The target is a DUF11 domain-containing protein from a Myxococcales bacterium, possibly just one domain of it. The site spans several strands and neighbouring loops, and the binder is a 66-residue helical miniprotein. All structures and binding outcomes here come from computation, not measurement.

Target sequence: MAQDDDATEVFGLTGTANGESSVALVAGTDYEFAFDVFNTSGGDVAIKKVDITLPNTNYVMGTYAAPDAIHSDMEWTVEFDETTGTISWESSGTGAMSSAEIGDIAEGDMLTFSFMATTDDAATDGFAWLLTGDDAGATFVSGVWYFGGTDDDVTPPDDDTVGDDDDDDNDSGGCGC

Starting design: RKAIEFSMSEEEAIETFKFFVRMLLARGKKTGKKSEIQQAIEELLEVFKSKYDPDKFDEAYEEALA

Folding the sequences together gives this model.
Amino acid sequence: MAQDDDATEVFGLTGTANGESSVALVAGTDYEFAFDVFNTSGGDVAIKKVDITLPNTNYVMGTYAAPDAIHSDMEWTVEFDETTGTISWESSGTGAMSSAEIGDIAEGDMLTFSFMATTDDAATDGFAWLLTGDDAGATFVSGVWYFGGTDDDVTPPDDDTVGDDDDDDNDSGGCGC
Amino acid sequence: RKAIEFSMSEEEAIETFKFFVRMLLARGKKTGKKSEIQQAIEELLEVFKSKYDPDKFDEAYEEALA
């Protein structure tokens, strides 16, 4: 869940791990991480590049692939940079559009990017993300996605960081209104 | 609505950038690839400085190093 300041229209995303967005990750588990990337900017700049950075070296990348493009004359490619731990997807035009600087996720669009990874860390970890527009990168939005909680309660002062799991099935919390 | 104006506040950008730097530095320390990580951080810094107040991002970088 992102910090909500609705005064702004932006590129954004939401993430799930094995289909859940508000669960602490469990060490040793194979996860499918999936990020729904959306453009609510209200403008003409489309998202052209999506970068997700693994929180730390306890995460081991598994399989990854590029999604099918939203628009038929577009395609996505994917690369993983082991040095930074960053998975990067970039769209580009095909055929006659191959020289155009256009992104695939236009205003009102959403596309899901996914990969498999395991982690040896059960702590709440943040996945840093960066979404870059098709205006030669002049437009971008960045943030951090956390799977282990929607409110950032500071790490408890107790319990020596031993990887205790608190795997509760807490509801995603009844946000009533 | 302006063609290039968008919404991530400078304060949000500073906090996100500092998070990136701290995360990357920790990775560099763990893996020993400090030179490559430093280059990646400097590239990221230039991206943020291209849109926001460069002096504030130089300061944010210094704070993240501390």

Initially, the binder's first helix runs from target S142 and G143, past A128, to the loops bearing N56 and T84. Its second helix meets target T83, T84 and F140. Each trial modifies the working design, the best so far, and all edits are to the binder.

Trial 1. Due to V47L, the predicted interaction is reinforced. In the second helix, valine reaches only target F140, while leucine also reaches L130. The longer side chain probably fills this hydrophobic patch better, although the binder shifts and its M8 leaves target V141. V47L enters the working design.

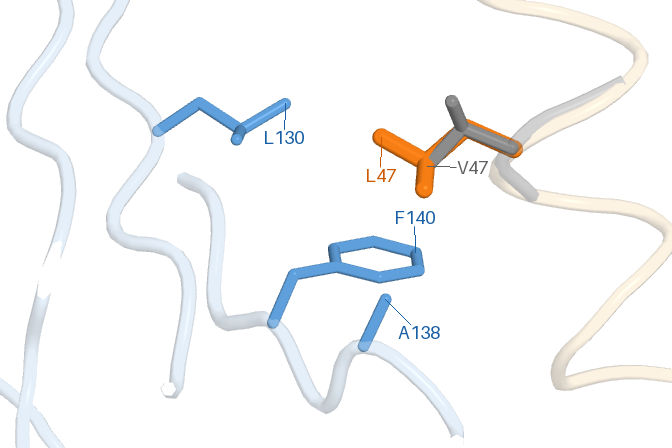
V47L beside target L130, A138 and F140, with the old side chain gray, the new one orange and target residues blue. Only one of the repeated predictions is pictured each time, with dashes for its possible hydrogen bonds; some don't hold up in repeat predictions, and the text doesn't count them.

Trial 2. I4N is likely neutral for binding relative to the working design. In the N-terminal loop, isoleucine rests against target V10 and V45, whereas asparagine finds no lasting partner. Those hydrophobic contacts appear dispensable. The edit is set aside.

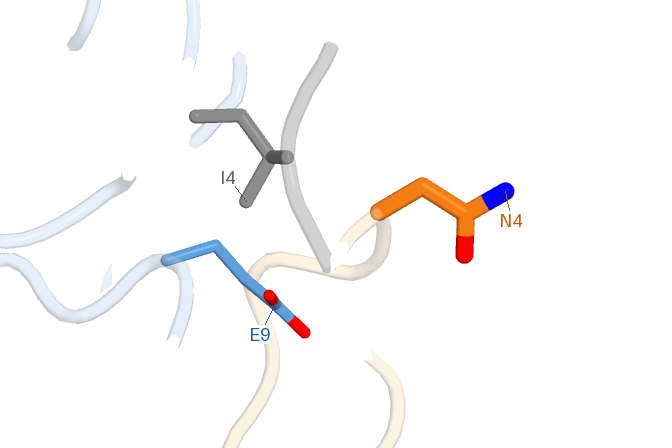
I4N near target E9, with the old binder laid onto the new pose.

Trial 3. Predicted consequence of A3N: preserved binding. Neither residue holds onto the target from this loop position. As the binder moves, its M8 regains target V141 and its R27 loses a hydrogen bond to the target L54 backbone. The working design stays.

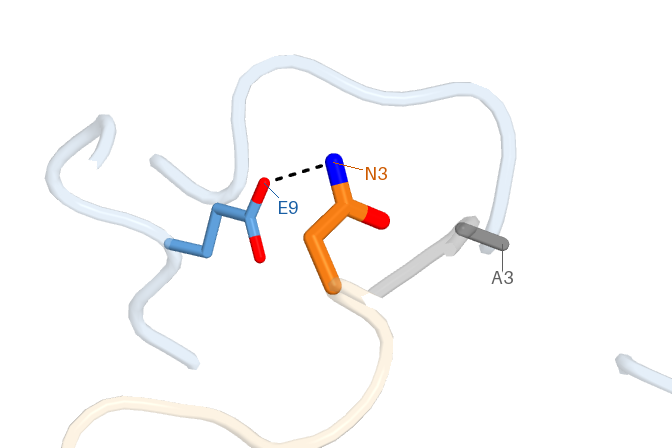
A3N near target E9, with the old binder superposed on the new pose.

Trial 4. With F6M/K33L/A40E/F48L in place, the modelled target is engaged far worse than by the working design. The variant cannot be placed reliably, so its contacts are unknown. It removes binder F48's ring from target F140, replaces the lysine touching target T83, and adds a charge near target T84. No single edit can be blamed, and none is kept.

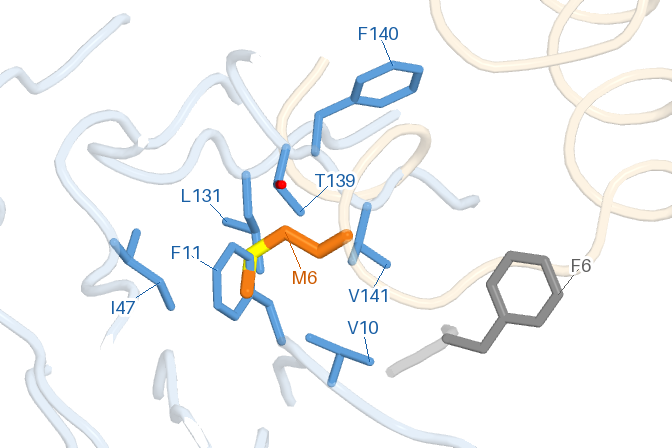
F6M near target V10, F11, T139 and V141, with the variant laid onto the earlier pose.

Trial 5. Due to F20L/A40L/L44M, the computed interaction is severely undermined, and no dependable binding geometry emerges. Beforehand, binder F20 lies against target A128, while binder A40 and L44 graze target T84 and L130. All three sites stay hydrophobic, so altered shape may be the problem. The set is dropped.

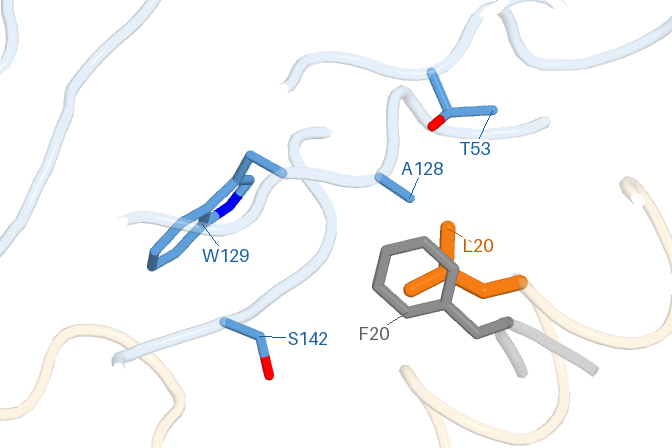
F20L with target T53, A128, W129 and S142.

Trial 6. L24T/E36L/F48L is likely highly detrimental to binding relative to the working design, which stays. The arrangement of the complex is again uncertain. The edits replace binder L24 against target T84, a glutamate skimming target T83, and the ring against target F140. F48L is shared with trial 4, making it suspect, though it is not tested alone.

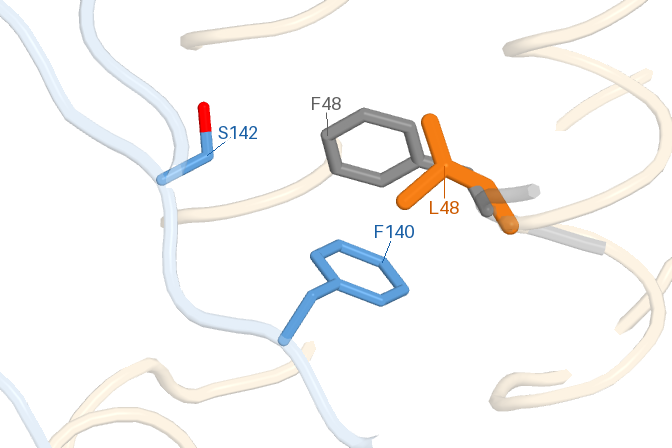
F48L by target F140 and S142, with the variant superposed on the earlier pose.

Trial 7. Predicted consequence of R1P/A3N/T16V/F20H: strengthened binding. Binder positions 1 and 3 stay free of the target. In the first helix, valine keeps threonine's contacts with target S142 and G143, and histidine keeps phenylalanine's with target A128. The binder resettles, its R27 losing the bond to target L54. Valine may be easier to bury, and histidine may suit the polar surroundings, but the contacts do not explain the gain. All four edits are carried forward.

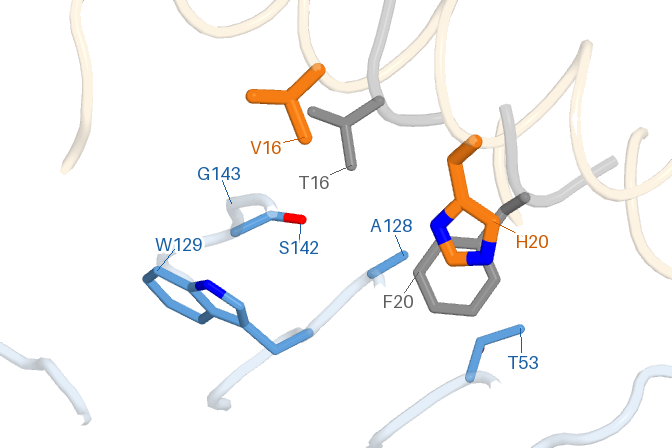
F20H and T16V with target T53, A128, W129, S142 and G143.

Trial 8. With V16N/F19L/L24Q/E63F in place, the target is predicted to be engaged worse than by the working design. Binder N16 and Q24 form hydrogen bonds to the backbones of target S142 and T84. However, position 16 loses its snug fit, binder L19 keeps target V144 but loses G126, and binder M23 slips off target T53. Position 63 remains outside the interface. The new bonds apparently fail to repay the lost packing, and the edits are discarded.

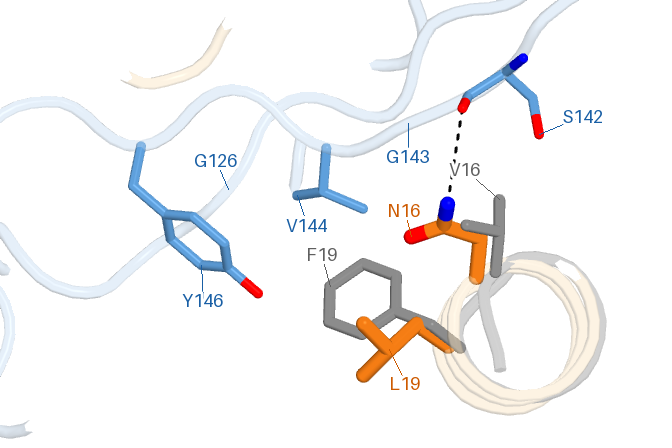
V16N and F19L with target G126, S142, G143, V144 and Y146.

Trial 9. Due to E5D/R27K/K33G/K51E, the modelled interaction is badly undermined, leaving no trustworthy placement. In the working design, binder R27 hydrogen-bonds to the backbones of target N56 and T84, and binder K51 to that of G137. Binder E5 and K33 touch target T8 and T83. Lysine may be unable to bridge two loops as arginine's branched tip does, but its effect is not isolated. Nothing is retained.

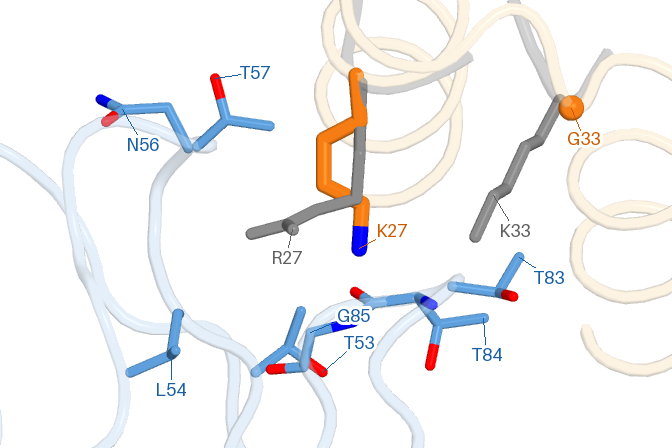
R27K and K33G near target N56, T57, T83 and T84, with the variant laid onto the earlier pose.

Trial 10. F6L/F19S/L44F/A66S is likely detrimental to binding relative to the working design. Binder position 6 gives up target T139 for glancing contacts nearby. Serine at 19 loses target G126 and only brushes V144, the larger residue at 44 gains no firm contact, and position 66 stays clear. Removing two contacting rings plausibly accounts for the decline. The working design stands.

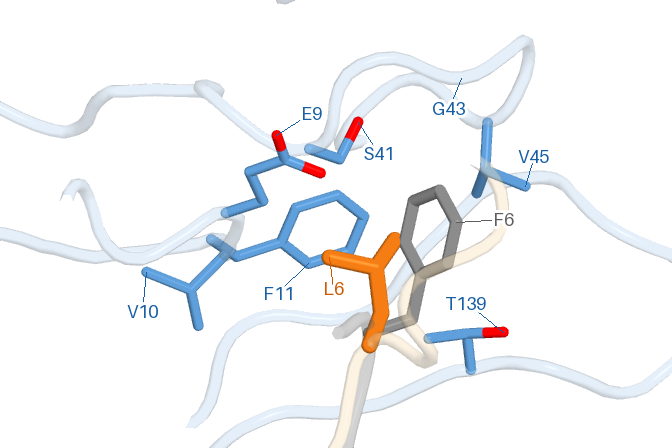
F6L among target E9, V10, F11, S41 and T139.

Trial 11. Predicted consequence of F6D/F19L/R27Y/A40K: greatly weakened binding. Binder Y27 spreads onto target T83 and G85 and still bonds to the N56 backbone, but loses arginine's bond to T84. Binder K40 reaches target T84, and binder E36 gains a hydrogen bond to target T83. Meanwhile, binder L19 loses target G126, and binder D6 leaves target T139 to sit near the like-charged E9. The added contacts seem insufficient compensation, and the set is rejected.

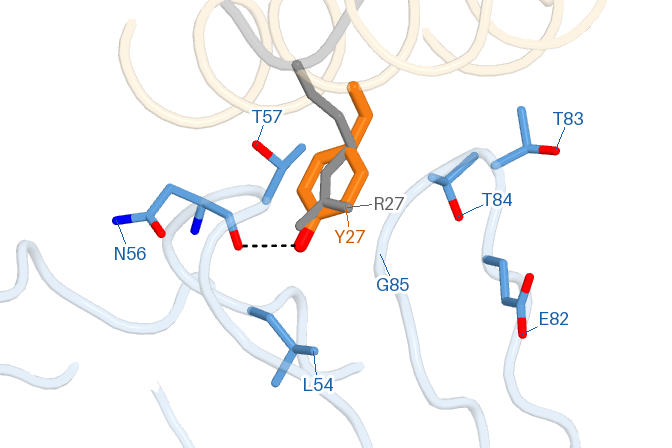
R27Y with target N56, T57, T83, T84 and G85.

Trial 12. With K29L/I37L/K51E/E59R in place, the modelled target is engaged about as well as by the working design, which stays. Binder L37 takes over isoleucine's contacts with target T83 and T84, while positions 29 and 59 have no partner. Binder E51 loses the bond to target G137 but still leans on F140. That bond therefore looks optional, and K51E alone probably does not explain trial 9.

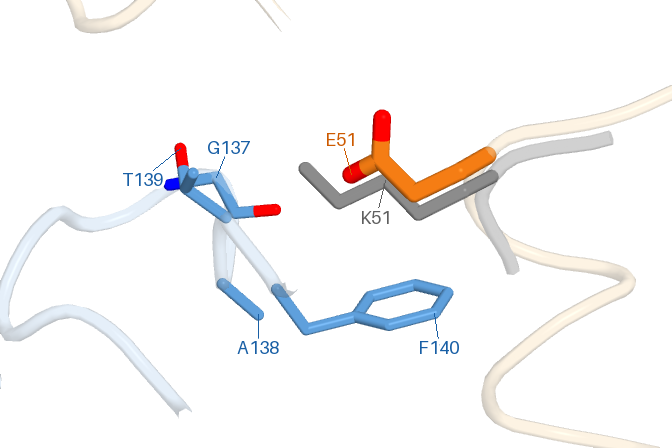
K51E beside target G137, A138, T139 and F140.

Trial 13. Due to E5S/F6Y/S7P/S50T, the predicted interaction is essentially undisturbed. Binder position 5 moves from target T8 to G12 and W129, bonding to the L13 backbone, and binder P7 meets target V10. Binder Y6 loses target T139 and makes only light contacts, as does binder T50 with target F140. The N-terminal loop seems to have several comparable resting places. These edits are left out.

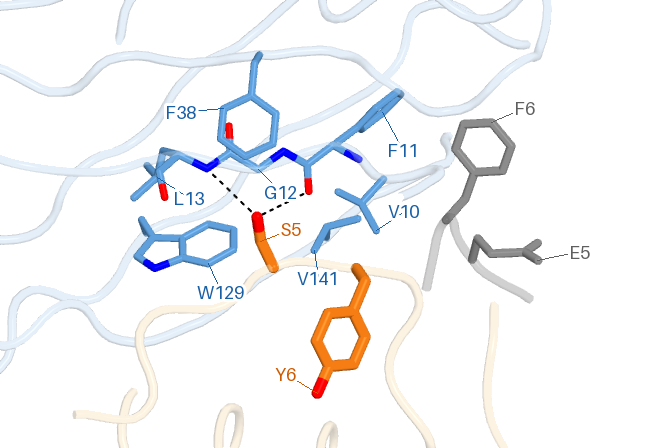
F6Y and E5S near target V10, G12, L13 and W129, with the old binder laid onto the new pose.

Trial 14. E5F/K29Y/E59H is likely neutral for binding relative to the working design. Binder F5 trades glutamate's contact with target T8 for a faint touch on V10, and positions 29 and 59 remain unengaged. Aromatic rings seem to add little without a surface to settle against. The working design is unchanged.

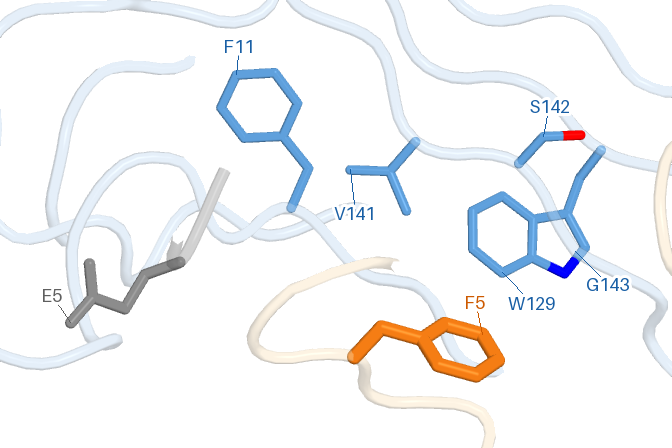
E5F near target F11, W129 and V141, with the old binder superposed on the new pose.

Trial 15. Predicted consequence of I4N/S7P/F48Y: strengthened binding. The binder's position adjusts, but its residues 4 and 7 hold no persistent contact before or after. Tyrosine at 48 keeps the ring against target F140 and adds a hydrogen bond to target S142. That is the likeliest source of the gain, since I4N alone and a set containing S7P were neutral earlier, though F48Y is not isolated. All three edits join the working design.

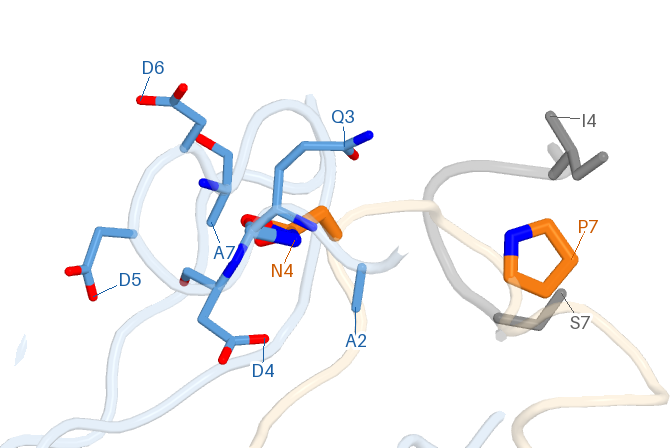
I4N and S7P near target residues A2 to A7, with the old binder laid onto the new pose.

Trial 16. With M23W in place, the target is predicted to be engaged far worse than by the working design. Methionine in the first helix nestles among target T53, P55 and A128. Tryptophan bonds to the backbones of target P55 and G126 but loses T53 and A128. The binder shifts, and its R27 gains a bond to the target E82 backbone while losing packing against N56. The rigid indole is probably too bulky here. M23 stays.

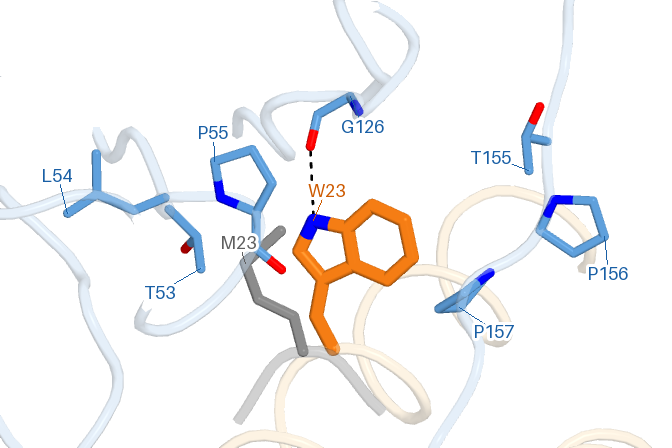
M23W with target T53, L54, P55 and G126.

The best design overall comes from trial 15 and carries R1P/A3N/I4N/S7P/T16V/F20H/V47L/F48Y. It is predicted to bind far better than the start, with a confidently modelled interface.

Final design: PKNNEFPMSEEEAIEVFKFHVRMLLARGKKTGKKSEIQQAIEELLELYKSKYDPDKFDEAYEEALA

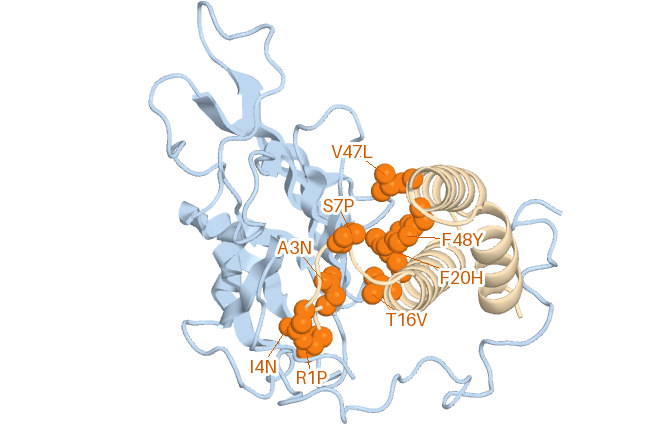
The final complex, with the target pale blue, the binder pale orange and side chains that differ from the start as orange spheres.

The predictions favor a binder that covers target L130 and F140 with leucine at 47 and tyrosine at 48, whose hydroxyl reaches target S142. Along the first helix, they favor valine at 16 against target S142 and G143, phenylalanine at 19 against G126 and V144, and flexible methionine at 23 among T53, P55 and A128. Histidine suits position 20, where in the final model it also hydrogen-bonds to target T53. Arginine at 27 links the backbones of target N56 and T84, with aliphatic residues at binder 24 and 37 against T84. Binder F6 ends up contacting target E9, V10, F11, S41 and T139, although the surrounding binder loop tolerates considerable change.

The clearest thing to avoid is tryptophan at binder position 23. Grouped edits also caution against shrinking binder F19 or the ring at 48, replacing L24 or R27, and enlarging A40. In these models, extra hydrogen bonds accompany a gain only when the existing packing survives.